Researcher: The site on PtsN, a PTS IIA-like nitrogen-regulatory protein, sets greasy leucines and isoleucines among histidines and several arginines. How does a small helical binder cover the nonpolar surface while accommodating all that positive charge?

The target sequence is: MKVRDLLSAESVIYPIRATSKKQVLEELAYHAANISGHNQRSIFDVILERERLGTTGIGRGVAIPHGKLPNLNRLYGVFGKLEKPVNFEAVDHQNIDLIFLLIAPESSGADHLQALSRISRLFRDSDVCKKLRATNDHNLLHKLLLDQAEPSSI

The starting 66-residue minibinder is: SPALERAFEELLKDPSLNNVRMYAVFIAYVAGEPEMYLRVMARVTNPDVRRVLEEVYAAYERKLAQ

Modeller: The structures and outcomes here are all model predictions, and none has been checked by experiment. Each variant is compared with the parent sequence, the best design up to that point. The binder meets the target mainly through its first two helices and the loop between them.

Researcher: Take Y23I with Y29M, both in the binder's second helix. Y23 rests against target L113 and S117 and hydrogen-bonds to S120, while Y29 lies on target L53.

Modeller: This variant is expected to be a much weaker binder, and it has no reliable docked position. Both swaps remove an aromatic ring and a hydroxyl, but their effects can't be separated.

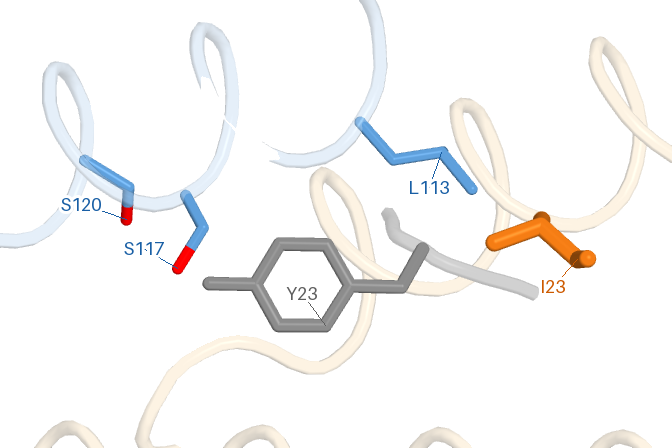
Y23I beside target L113, S117 and S120, with the old side chain in gray, the new one in orange and target residues in blue. Each close-up shows one of several predicted models, with close polar atoms joined by dashes; the discussion ignores those that don't recur across predictions.

Researcher: What about F26Q? The binder's F26, also in the second helix, sits against target H112, L113 and L116.

Modeller: A weaker binder is expected. Glutamine still reaches both leucines and hydrogen-bonds to H112, and binder V25 and I27 pick up contacts, but the backbone of binder V30 loses its hydrogen bond to target K68. A polar amide is probably a poor substitute for a flat, nonpolar ring on this patch.

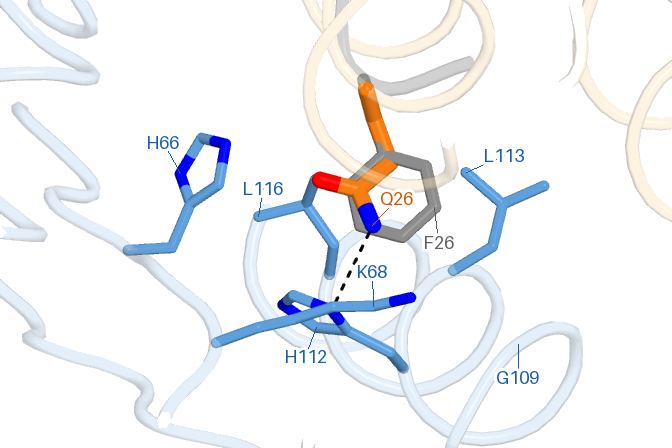
F26Q with target H112, L113 and L116.

Researcher: In the binder's loop, D14 forms a salt bridge with target R124. What does D14L do?

Modeller: That is also expected to be a weaker binder. Leucine finds no lasting contact, and binder N19 takes over from Y23 in hydrogen-bonding to target S120. The likely cost is the loss of a negative charge beside the arginine.

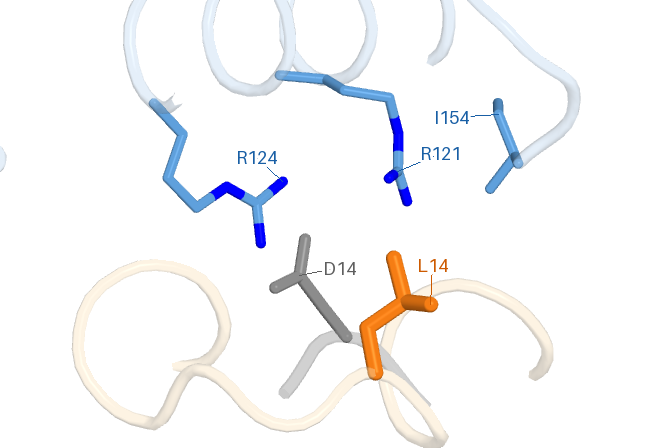
D14L near target R121 and R124.

Researcher: And Y23M alone, replacing the tyrosine that touches target L113, S117 and S120?

Modeller: Expect a far weaker binder, with no dependable placement on the target. So losing this tyrosine is enough to upset the modelled complex. Neither methionine nor isoleucine offers a broad ring tipped with a hydroxyl, which may be what this spot needs.

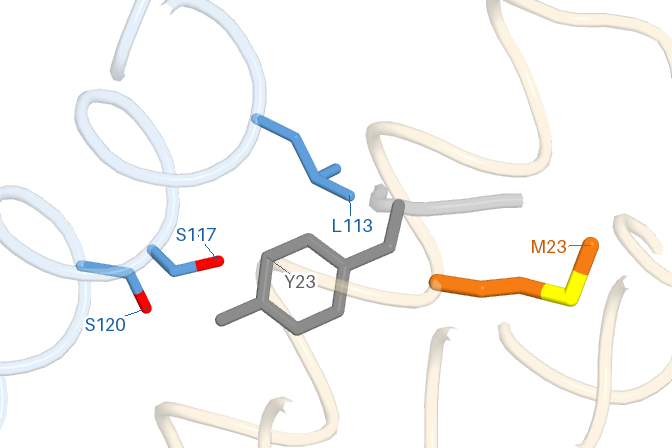
Y23M with target L113, S117 and S120.

Researcher: How about N18R with F26L? Binder N18, early in the second helix, hydrogen-bonds to the backbone of target I58 and touches V91. F26 covers target H112, L113 and L116.

Modeller: The pair is expected to give a much weaker binder, again without a trustworthy bound structure. Arginine brings positive charge to an already positive site, and leucine offers less surface than phenylalanine. Either could be responsible.

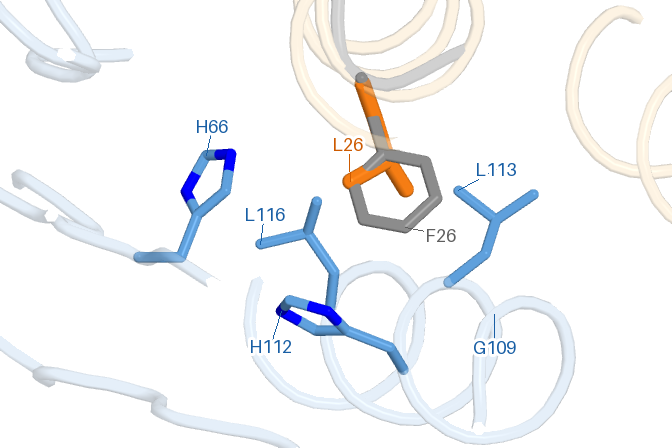
F26L, laid onto the parent's pose, with target H112, L113 and L116.

Researcher: Consider A3E with A28L. A3, in the binder's first helix, grazes target A110, and A28, in the second, has no consistent target contact.

Modeller: This one is expected to be a stronger binder, and it becomes the parent sequence. E3 still only grazes A110 and L28 stays off the target, so the contacts don't explain the gain. Added negative charge or better packing within the binder might contribute.

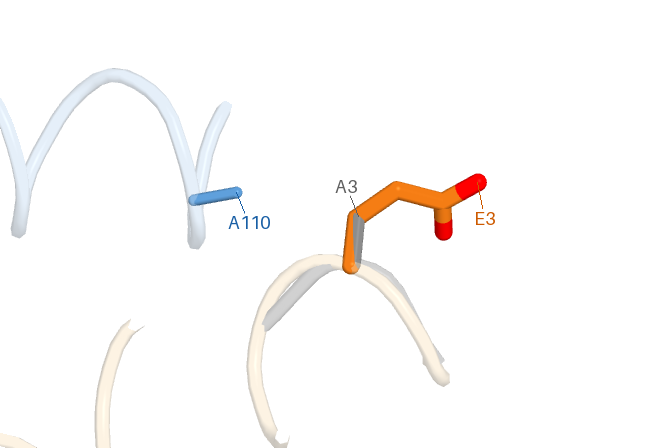
A3E next to target A110.

Researcher: What of D14E with F26M? In this parent, D14 pairs with target R124, and F26 lies against target H112 and L113.

Modeller: The prediction is a much weaker binder. Yet E14 keeps the salt bridge, M26 keeps both neighbours and adds target H66, and binder V25 reaches L53. Flexible methionine may fit less snugly than the ring, although the longer acid could share the blame.

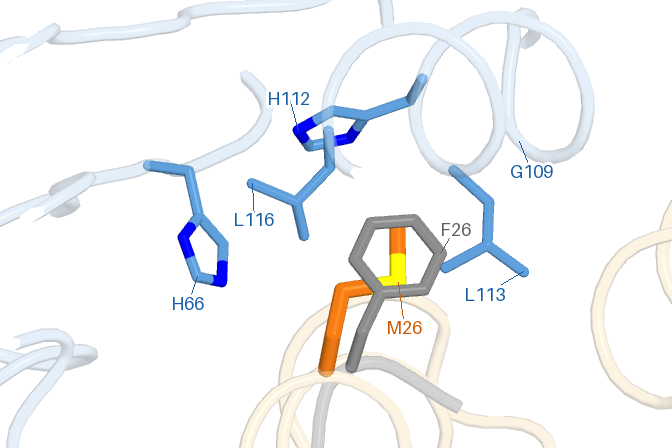
F26M with target H66, H112 and L113.

Researcher: Suppose tryptophans come in through L4W and N18W. Binder L4, in the first helix, touches target A110 and L113, and N18 rests on target V91.

Modeller: A far weaker binder is the expectation. W4 touches G109 and A110 but leaves L113, while W18 stays on V91. Binder F26 regains target L116, but Y23 loses its hydrogen bond to S120. One or both bulky rings may be shifting the binder out of place.

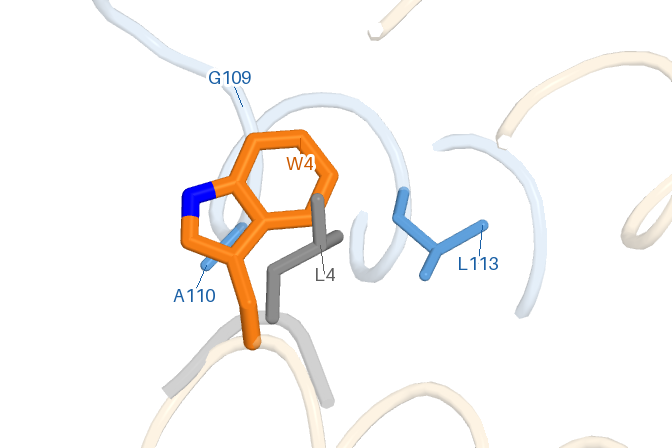
L4W with target G109, A110 and L113.

Researcher: What happens with M22L? M22, in the binder's second helix, lies among target I58, H66 and L116.

Modeller: It is expected to be a stronger binder, so L22 enters the parent sequence. Leucine keeps I58 and L116 and gives up H66. Elsewhere, binder F26 reaches L116 and D14 gains a salt bridge with R121, while V25 eases away from R50. The shorter, branched side chain probably seats the helix better on the nonpolar surface.

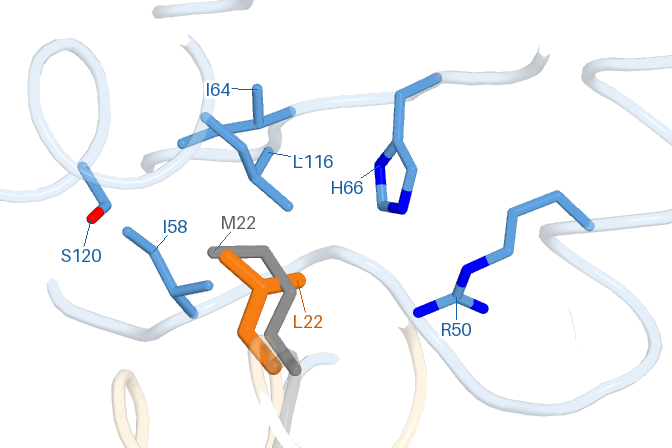
M22L with target I58, H66 and L116.

Researcher: Binder V25, one turn further along, now only brushes target R50. How does V25S fare?

Modeller: On this parent it is expected to be a much weaker binder, and no convincing docked arrangement emerges. So slight a contact doesn't account for so large a drop.

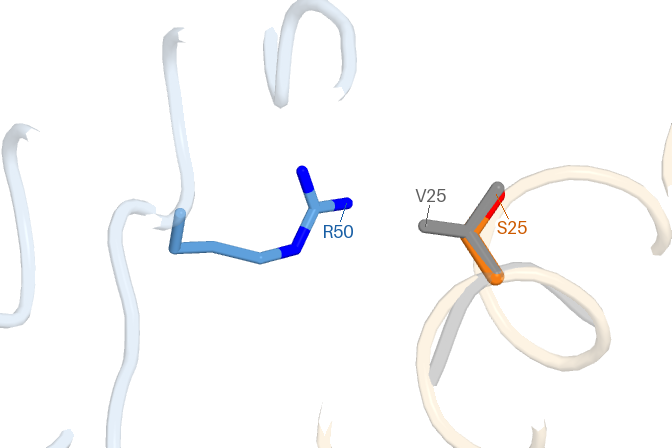
V25S, laid onto the parent's pose, beside target R50.

Researcher: And L11F with V30T? L11, in the binder's first helix, touches target L113 and S117. V30, in the second, leans on target K68 and hydrogen-bonds to it through the backbone.

Modeller: Predicted binding is about the same, and the parent stays. F11 keeps leucine's contacts and adds Q114. T30 stops leaning on K68 but retains the hydrogen bond. Both positions may be tolerant, or a gain may offset a loss.

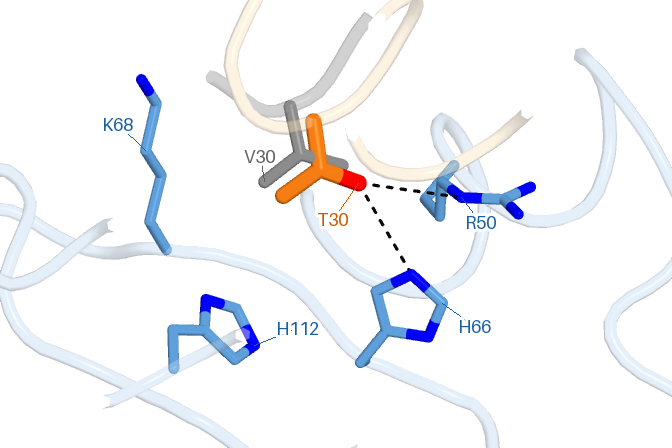
V30T with target R50, H66 and K68.

Researcher: What if that valine beside target K68 becomes an acid, with V30E?

Modeller: No real change in binding is expected, so it isn't kept. E30 forms a salt bridge with target R50, hydrogen-bonds to H66 and preserves the backbone bond to K68, while binder F26 loses L116. The new polar contacts may only repay the lost packing and the cost of taking a charge out of water.

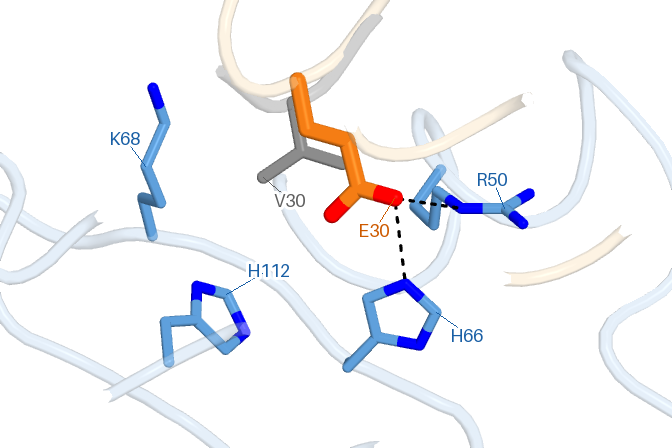
V30E with target R50, H66 and K68.

Researcher: Take F8Y with F26H. F8, in the binder's first helix, just skims target L113, and F26 covers target H112, L113 and L116.

Modeller: Together they are expected to make a far weaker binder. Y8 settles onto L113, and H26 keeps the same neighbours and hydrogen-bonds to H112. Binder L22 and V25 gain contacts, but Y23 comes off L113. A smaller, more polar ring at 26 is a plausible cause, in line with the other replacements there, though F8Y can't be excluded.

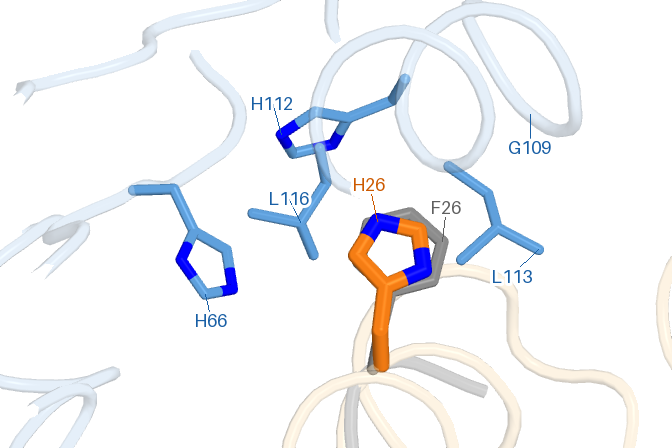
F26H with target H112, L113 and L116.

Researcher: What about P2E with S16D? P2, at the start of the binder's first helix, makes no regular target contact, and S16, in the loop, brushes target R124.

Modeller: This variant is expected to be a stronger binder, and both swaps join the parent sequence. D16 forms a salt bridge with target R60, E2 stays clear of the target, and binder N18 loses its hydrogen bond to I58. The salt bridge is an appealing explanation, but an acid at a helix's amino end can also steady the helix, so neither swap gets sole credit.

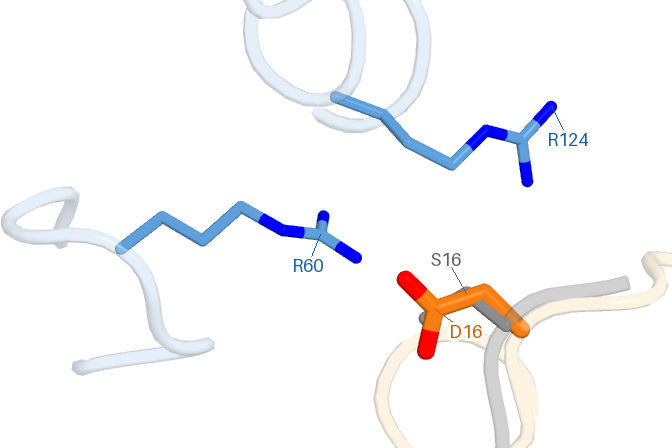
S16D with target R60 and R124.

Researcher: How does V25S fare on this parent, where the valine still only brushes target R50?

Modeller: Here a stronger binder is expected, and S25 is carried forward. Serine hardly touches R50 either, but binder Y29 now rests on that arginine and N18 recovers its hydrogen bond to I58. The same swap was very damaging in the predictions before E2 and D16 arrived. Perhaps they secure the binder enough for a smaller side chain to help, but the contacts don't settle it.

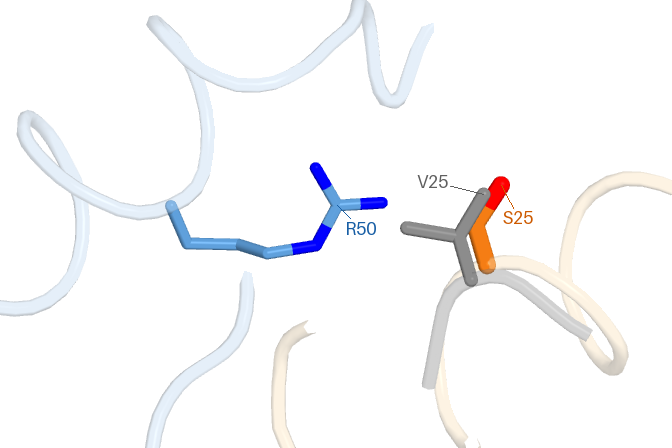
V25S beside target R50.

Researcher: And A31M? A31, late in the binder's second helix, lightly touches target K68.

Modeller: It is expected to be neither a stronger nor a weaker binder, and the alanine stays. Methionine lies against target K68 and G109, while binder V30 loses its backbone bond to K68. The two effects may cancel.

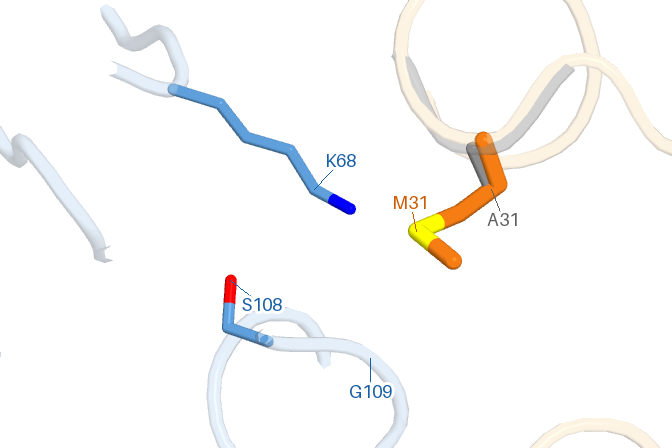
A31M with target K68 and G109.

Researcher: What does Y29N do, given that binder Y29 now rests on target R50 and L53?

Modeller: Expected binding is essentially unchanged, so the parent stands. Asparagine keeps L53 and lets go of R50, which instead hydrogen-bonds to binder S25. That exchange may make the ring dispensable in this sequence.

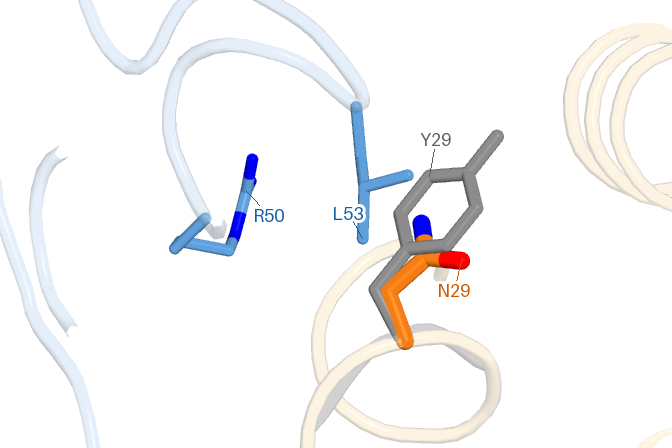
Y29N with target R50 and L53.

Researcher: Which design is best overall?

Modeller: The one carrying P2E, A3E, S16D, M22L, V25S and A28L. It is expected to be a much stronger binder than the starting design, and its interface is modelled with confidence.

Its sequence is: SEELERAFEELLKDPDLNNVRLYASFILYVAGEPEMYLRVMARVTNPDVRRVLEEVYAAYERKLAQ

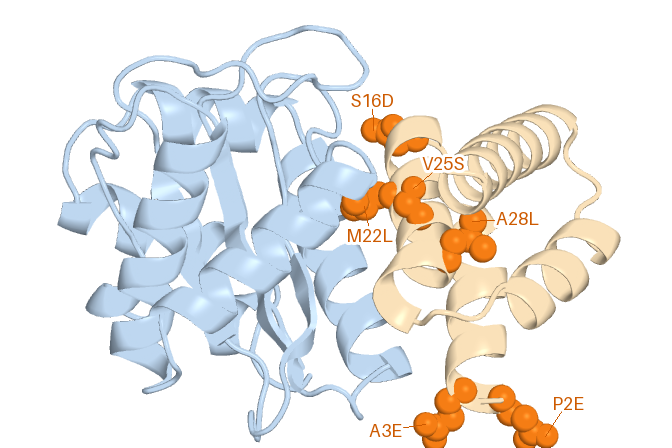
The final complex, with the target in pale blue, the binder in pale orange and side chains that differ from the start as orange spheres.

Researcher: So what does this target want from a binder?

Modeller: The predictions favor a closely fitted nonpolar centre with acids at its edge. In the binder's second helix, that means leucine at 22 against target I58 and L116, tyrosine at 23 on L113 and S117 with a hydrogen bond to S120, and phenylalanine at 26 over H112, L113 and L116. Binder L4 and L11 complete the cover of L113, and N18 bonds to the backbone of target I58. In the loop, the favored design has aspartate at 14 facing target R121 and R124, and at 16 facing R60.

Binder positions 29 to 31 look more forgiving, and serine at 25 is favored only in the sequence that has E2 and D16. The predictions argue against replacing Y23 or F26 or removing the charge at 14. Less certainly, since those swaps came in pairs, they discourage bulky residues at 4 and 18. Extra contacts alone are a poor guide, as several variants gain them with no improvement in predicted binding.